User: The target is 1-deoxy-D-xylulose-5-phosphate synthase from Campylobacterales.

Target sequence: MHDVGIMSLPVKFAIDRAGIVGEDGETHQGLLDIAYLRPIPHMVLLAPRDNATLKQAIYFANQYNQGPCAFRYPRGAFLLPDGVFGAKPYTLGKCEWLQEGGKILLVGYGNGVGRAYATLKLLEAEGLKVGLLDLCFLKPLDSALKEILPRYSKIYVFSDSYLMGGVGSALLEFLGGGVCLKSFEVGDLYVLHGNTTLVERSLKIDPQSLAQEILKDNP

Starting minibinder: SVVRELNVRVRDLDDDDDDDEIEGELLPIVDDDEADADDLDDGAVFPAFLLLDDGRTMQARATALRGGREWLVVDLDGRRYRAVVIN

Predicted structure:
């Protein structure tokens, strides 16, 4: 299920955005799809990786008064257990380095960080050391990424859910090219159908399959 | 408004077969004039988040009871929880 809510009451996402932004008075809960929210002028969009950073996102959003602000959380549980990485208060538009690595970088947001971390552990068991970055903000993107990301030979983007896409493309547009980036956001064609793509996505979305794909790309 | 952080022990009221309790945090968003009060009015309702130690996160409405030492928490699916503040 997409974590974009269905508009039932003004409550679910409107309370989060309205209680956080205050001044523009307008929230639209059906626009929590990343593709719909990122075009909104001045939108701030957070995707915390675990319960501890979700708490920080709630604090940030409660205090943020410069425009609309939304944050994502999974309908179920976060994949990344608390305590694997520390949690810091969010700073507007700043990402967080979670692990140093070689020339390959895993970039995650939301539950994508948990999947990226599980994949990272498998890669390290095979002798490949990779970096791990939490985007934190899907908008605005951290401006430092324009200087840092081109240093990497390969960048792999791990989405919050397999059913959401567009962040890899948004990042490429933001960077103006000059990076080699692959996105593991294969569910957007799949979300509406139970077909061959569903089977391939299911076989390719577990950390073991993703690690194998990364190892194949980097012999 | 102010986000309060309450350490809680939580029981799922809609699961008759499970008396197990789980710990977590309840984060009610309260009015500024009630931010530090130990005695919230019984029956007062706040938007809240319930963050359980098994990683589950729920947006909810939380009703204060016993001056804020106990809460009835109802998530967006209507599932009800009793949350008791721990120290």
């Amino acid at each position: 299920m997409h974590d974009v809510g269905i508009m039932s009451l003004p409550v679910k996402f409107a309370i989060d955005r309205a209680g956080i932004v205050g001044e523009d008075g307008e929230t639209h809960q059906g626009l929590l799809d990343i593709a719909y929210l990122r075009p909104i002028p001045h939108m701030v969009l957070l995707a915390p990786r675990d319960n501890a950073t979700l708490k920080q996102a709630i604090y940030f959003a409660n205090q943020y008064n410069q425009g609309p602000c939304a944050f994502r959380y999974p309908r179920g549980a976060f994949l990344l257990p608390d305590g694997v990485f520390g949690a810091k208060p969010y700073t507007l538009g700043k990402c967080e380095w979670l692990q140093e690595g070689g020339k390959i970088l895993l970039v995650g947001y939301g539950n994508g960080v948990g999947r990226a971390y599980a994949t990272l552990k498998l890669l390290e068991a095979e002798g490949l050391k990779v970096g791990l970055l939490d985007l934190c903000f899907l908008k605005p993107l951290d401006s430092a990424l324009k200087e840092i990301l081109p240093r990497y030979s390969k960048i792999y983007v791990f989405s919050d859910s397999y059913l959401m896409g567009g962040v890899g493309s948004a990042l490429l547009e933001f960077l103006g090219g000059g990076v080699c980036l692959k996105s593991f956001e294969v569910g957007d064609l799949y979300v509406l159908h139970g077909n061959t793509t569903l089977v391939e996505r299911s076989l390719k979305i577990d950390p073991q399959s993703l690690a194998q794909e990364i190892l194949k790309d980097n012999p | 408004s102010v986000v309060r952080e309450l350490n809680v022990r939580v029981r799922d009221l809609d699961d008759d077969d499970d008396d197990d309790e789980i710990e977590g945090e309840l984060l009610p968003i309260v009015d500024d004039d009630e931010a530090d009060a130990d005695d919230l009015d019984d029956g007062a309702v706040f938007p809240a988040f319930l963050l359980l130690d098994d990683g589950r996160t729920m947006q909810a409405r939380a009703t204060a009871l016993r001056g804020g030492r106990e809460w009835l928490v109802v998530d967006l699916d209507g599932r009800r929880y009793r949350a008791v503040v721990i120290n």

Advisor: All structures and effects on binding here are computed predictions, not measurements.

User: What does E25R/L27F/T57F do to the binder in the first trial?

Advisor: It comes out behind in the prediction, so the starting design remains the incumbent. Binder Glu25 and Leu27 originally meet target Lys55, while binder Thr57 touches target Asn51, Leu54 and Tyr73. The variant cannot be placed reliably, but arginine may repel the lysine that glutamate attracts.

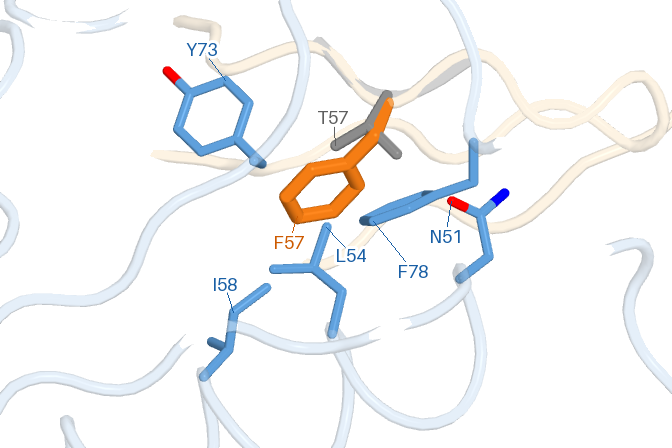
T57F is overlaid on the earlier pose, with the old side chain gray, the new one orange, and target residues including Asn51, Leu54 and Tyr73 blue. Dashes in these pictures mark polar contacts in a single prediction; the text follows the consensus of the predictions, so the two can differ.

User: What about L6Y/D16P?

Advisor: This pair comes out ahead in the prediction and becomes the incumbent. Neither position keeps a steady contact with the target before or after, so the contacts do not explain the gain.

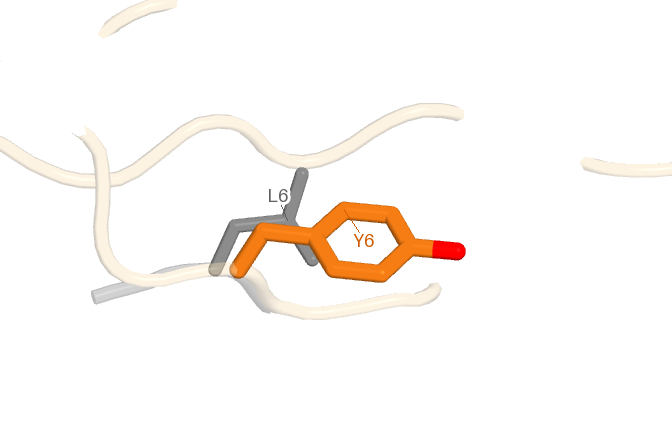
L6Y is shown with no target residue close enough to draw.

User: How does E25D/T57A/L76R fare?

Advisor: The prediction puts it far ahead, and all three swaps carry forward. Binder Arg76 forms a salt bridge with target Asp16, which leucine only grazes, and binder Asp25 preserves the bridge to target Lys55. Binder Ala57 rests more lightly than threonine against target Leu54 and Tyr73. Nearby, binder Leu27 now reaches target Ile58, and binder Arg56 gains contacts with target Asn51 and Ala77. The new charge pair and a closer fit around alanine may both help, though neither is isolated.

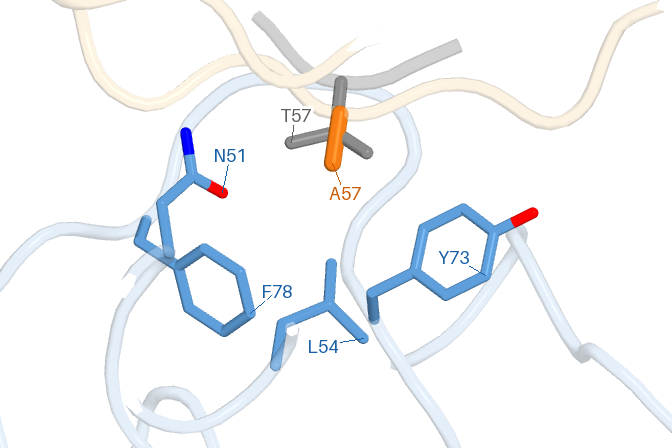
T57A appears beside target Asn51, Leu54, Tyr73 and Phe78.

User: And D25T/V45A/Q59N?

Advisor: It comes out about level, so the incumbent stays. The binder loses Asp25's salt bridge to target Lys55 and Gln59's backbone hydrogen bond with target Tyr73, while its position 45 remains out of contact. Those bonds may be dispensable in this combination.

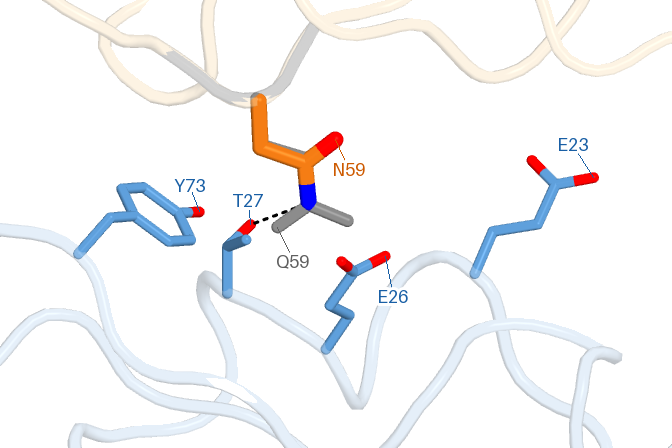
Q59N is shown near target Glu26 and Tyr73, with the old binder overlaid on the new pose.

User: What happens with E5R/R56E/D77A?

Advisor: The design falls far behind in the prediction, with no dependable placement. The swaps remove the acidic partners of target Lys55 and Arg75 and reverse the charge beside target Ala77. A poorer match to those basic target residues is a plausible cause.

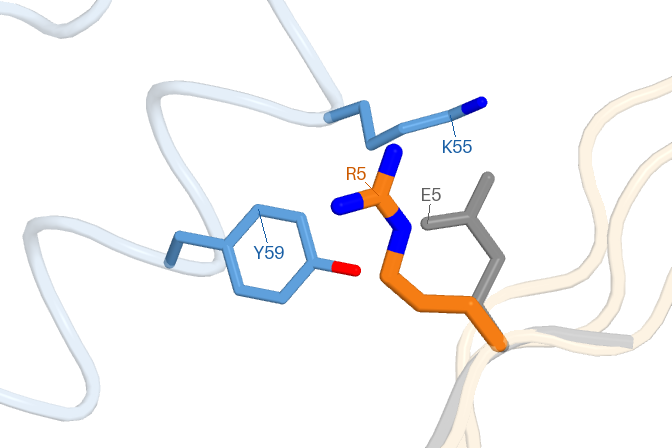
E5R is overlaid on the earlier pose near target Lys55 and Tyr59.

User: Where does F49W/Q59W land?

Advisor: It lands behind the incumbent in the prediction. Binder Trp49 touches the same hydrophobic patch as phenylalanine: target Ala14, Ile58, Phe71 and Tyr73. Binder Trp59 loses the backbone hydrogen bond with that tyrosine. The larger rings seem to add bulk without finding new partners.

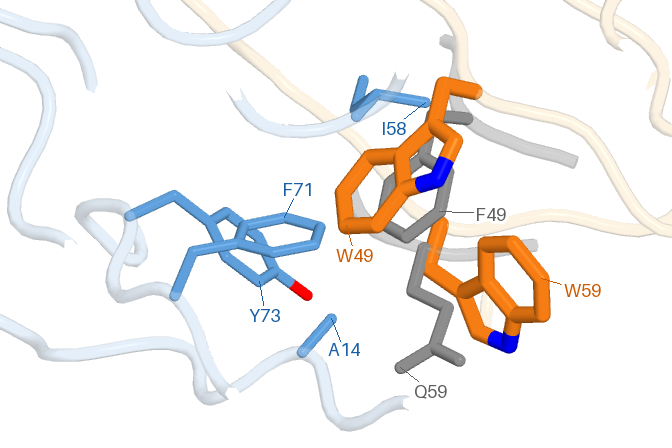
F49W/Q59W appears with target Ala14, Ile58, Phe71 and Tyr73.

User: What comes of I29T/D31N/L51A?

Advisor: It comes out far behind, and its modelled position is uncertain. In the incumbent, Leu51 lies against target Leu54 and Lys55, whereas binder Ile29 only brushes target Asn62 and binder Asp31 has no steady partner. Trimming the leucine could leave a gap against the target helix.

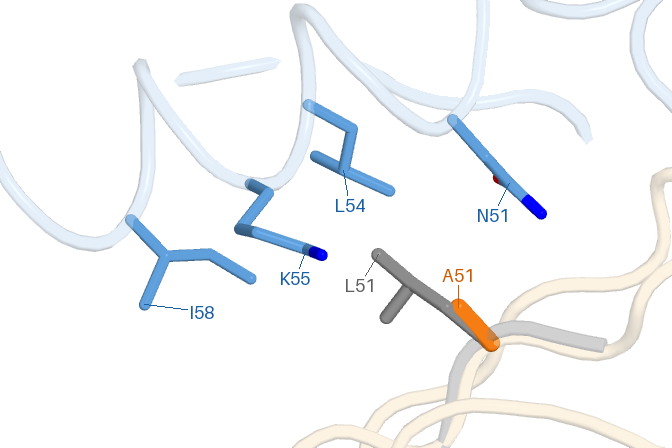
L51A is overlaid on the earlier pose beside target Asn51, Leu54, Lys55 and Ile58.

User: How about F49Y/L52V/A57V?

Advisor: This trial ends far behind in the prediction. Binder Tyr49 loses touch with target Tyr73, while binder Val52 keeps the backbone bond to target Asn51. Binder Val57 presses against target Leu54, Tyr73 and Phe78, but its neighbour Arg56 lets go of target Asn51 and Ala77. The branched valine may prop that strand away.

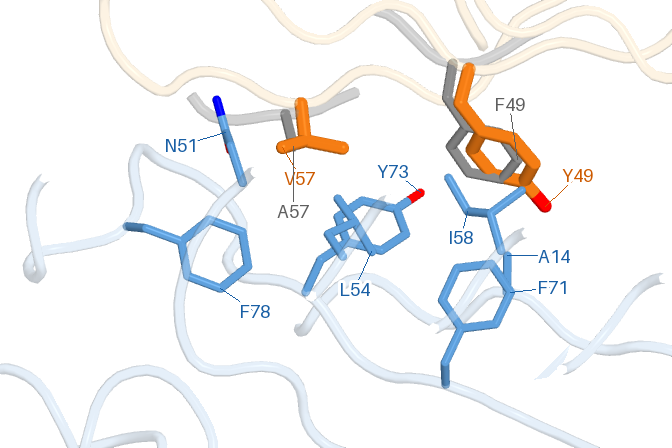
F49Y/A57V is shown among target residues including Leu54, Phe71, Tyr73 and Phe78.

User: What does E5M/A57T give?

Advisor: It comes out far behind, with no clear predicted docking. Methionine cannot reproduce binder Glu5's salt bridge to target Lys55 and is a poor hydrogen-bond partner for target Tyr59. Threonine also restores the starting bulk beside target Tyr73, so either swap could contribute.

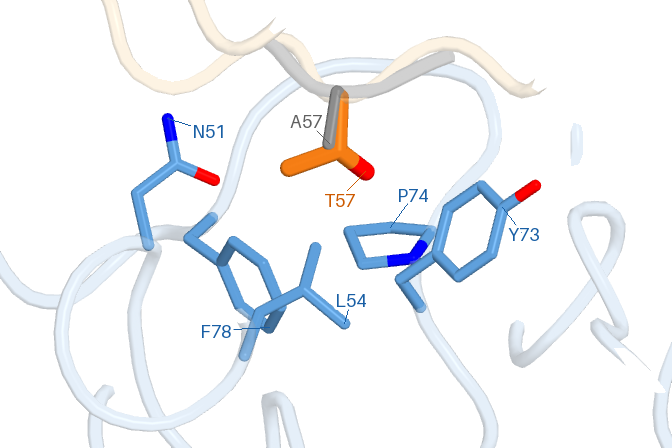
A57T is overlaid on the earlier pose near target Leu54, Tyr73 and Phe78.

User: And S1F/V30N/A57D?

Advisor: The prediction leaves it far behind and unreliably placed. Phenylalanine lacks the hydroxyl that binder Ser1 offers target Asn62, and aspartate would bring a charge close to target Leu54 and Tyr73, which may be costly. Binder Val30 has no steady contact to lose.

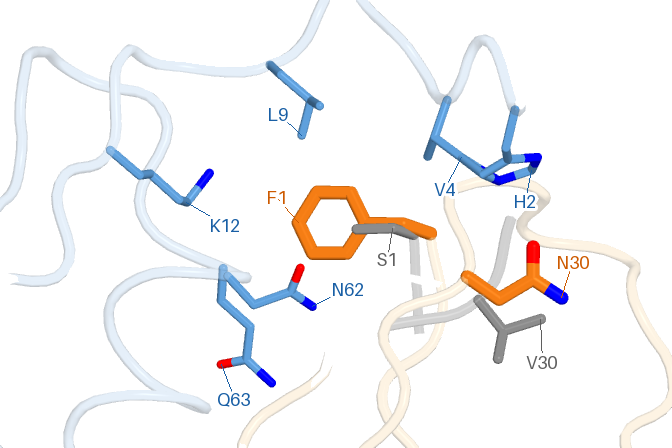
S1F/V30N is overlaid on the earlier pose with target residues including Asn62 and Gln63.

User: How does S1D/I22E/Q59E compare?

Advisor: It trails far behind in the prediction. The swaps put acids where the binder hydrogen-bonds with target Asn62 and Tyr73, and at its noncontacting position 22. Without a trustworthy pose, the cause stays unclear.

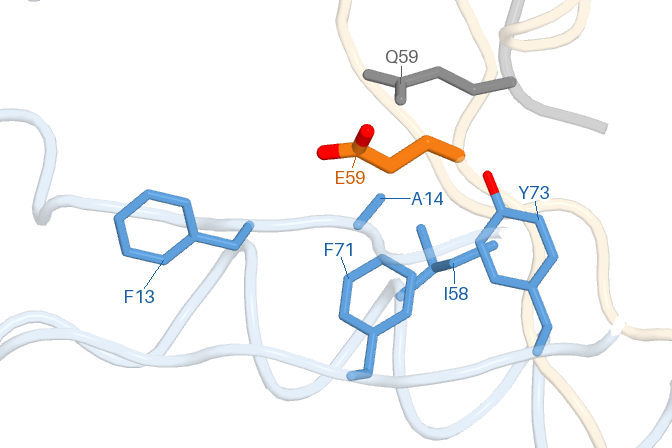
Q59E is overlaid on the earlier pose near target Ala14, Phe71 and Tyr73.

User: What is the result of L27F/R56E/D77N?

Advisor: It comes out far behind in the prediction, and the binder shifts. Binder Phe27 adds contact with target Tyr59, but binder Asn77 loses the salt bridge to target Arg75. Backbone bonds from binder positions 52 and 56 to target Asn51 disappear, as does that from binder Gly55 to target Phe78. The added ring contact apparently cannot compensate.

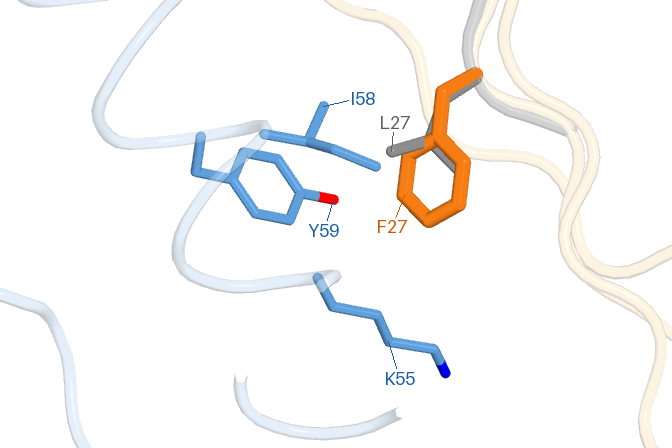
L27F appears with target Lys55, Ile58 and Tyr59, with the old binder overlaid on the new pose.

User: What about L51E/R56E/R76S?

Advisor: This set falls far behind, with no settled pose in the prediction. Serine removes the charge that pairs with target Asp16, while glutamates replace the side chains lying against target Leu54 and Ala77. Both lost attraction and poorer nonpolar packing may matter.

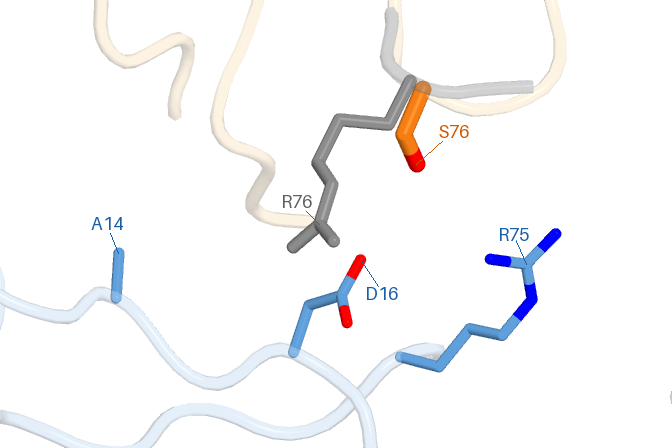
R76S is overlaid on the earlier pose beside target Ala14, Asp16 and Arg75.

User: How does V2I/E5M/F49H do?

Advisor: It comes out far behind, and the predicted arrangement is doubtful. Binder Val2 only skims target Asn62, so the likelier causes are losing the glutamate beside target Lys55 and putting polar histidine into the hydrophobic patch.

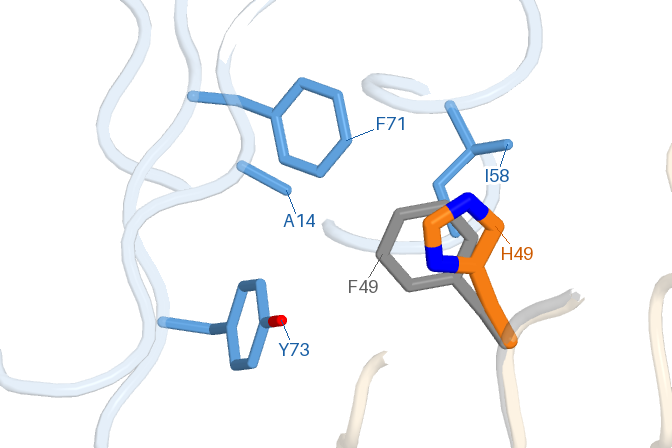
F49H is overlaid on the earlier pose among target Ala14, Ile58, Phe71 and Tyr73.

User: And E5D/E34D/L51P?

Advisor: The prediction puts it far behind, without a credible placement. Aspartate keeps binder Glu5's charge but may fall short of target Lys55 and Tyr59. Proline removes binder Leu51's packing side chain and could distort its strand. Binder Glu34 has no steady target partner.

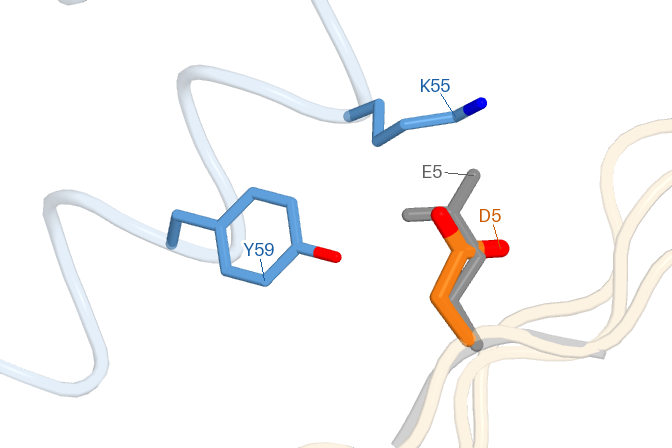
E5D is overlaid on the earlier pose next to target Lys55 and Tyr59.

User: What happens with E5H/D31N/F49L?

Advisor: It comes out far behind, with its predicted pose unresolved. Histidine lacks the negative charge that suits target Lys55, and leucine, though hydrophobic, offers no ring to target Phe71 and Tyr73. Either seems a likelier cause than the swap at noncontacting binder Asp31.

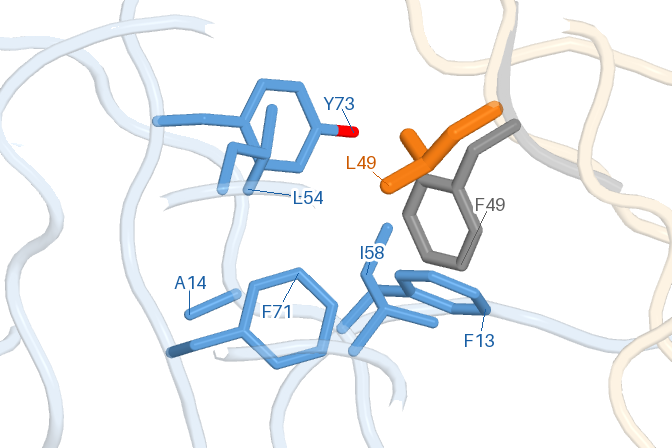
F49L is shown with target residues including Ile58, Phe71 and Tyr73.

User: Where does L51I/Q59P/D77G end up?

Advisor: Far behind in the prediction, in a shifted pose. Binder Ile51 keeps target Leu54 but trades target Lys55 for Asn51. Binder Pro59 touches target Tyr73 without the backbone hydrogen bond, and binder Gly77 cannot pair with target Arg75. Binder Arg56 also loses its bond to target Asn51, so several polar losses probably add up.

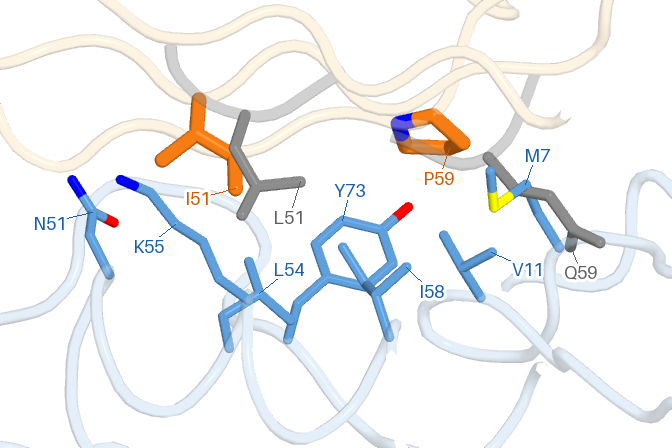
L51I/Q59P appears near target Asn51, Leu54, Lys55 and Tyr73.

User: How does N7P/G24A/P28L fare?

Advisor: It comes out ahead in the prediction and becomes the incumbent. None of these strand positions steadily contacts the target before or after, and binder Val3 loses contact with target Ile58. The contacts leave the gain unexplained.

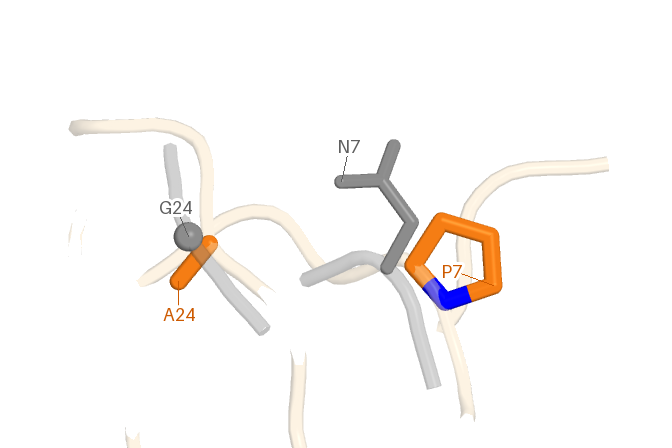
N7P/G24A is shown with no target residue near enough to draw.

User: Which design is best overall?

Advisor: The one combining L6Y/D16P, E25D/T57A/L76R and N7P/G24A/P28L. It comes out far ahead of the start, with a confidently predicted interface.

Final sequence: SVVREYPVRVRDLDDPDDDDEIEADLLLIVDDDEADADDLDDGAVFPAFLLLDDGRAMQARATALRGGREWLVVDRDGRRYRAVVIN

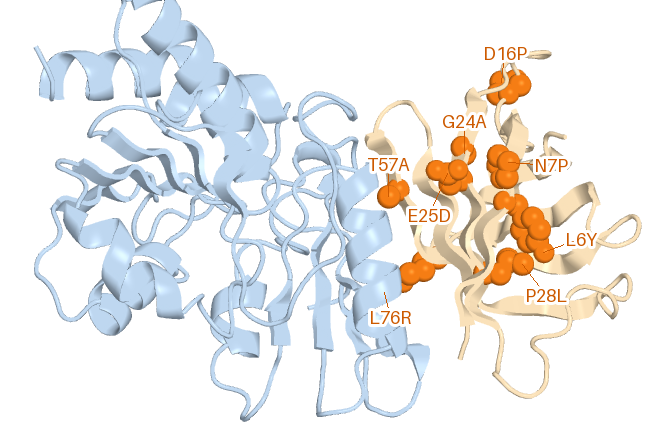
The final complex shows the target in pale blue and the binder in pale orange, with side chains that differ from the start as orange spheres.

User: What does this target want from a binder?

Advisor: The predictions favor a hydrophobic centre flanked by matching charges. Binder Phe49 fits the patch of target Ala14, Ile58, Phe71 and Tyr73. The binder's Val3, Leu27 and Leu51 line the target helix, and its small Ala57 sits against target Tyr73.

Around that centre, they favor acids at binder positions 5 and 25 for target Lys55, although the latter looks more replaceable. In the binder's loop, Arg76 and Asp77 pair with target Asp16 and Arg75, respectively. Binder Ser1 hydrogen-bonds with target Asn62, and backbone bonds link binder positions 52, 55, 56 and 59 to target Asn51, Phe78 and Tyr73.

Designs fall behind in the prediction when they replace the binder's Glu5, Phe49 or Leu51, enlarge its Ala57, reverse the charge of its Arg56, or neutralize its Arg76 or Asp77. Because every trial combines swaps, these preferences at single positions remain inferences.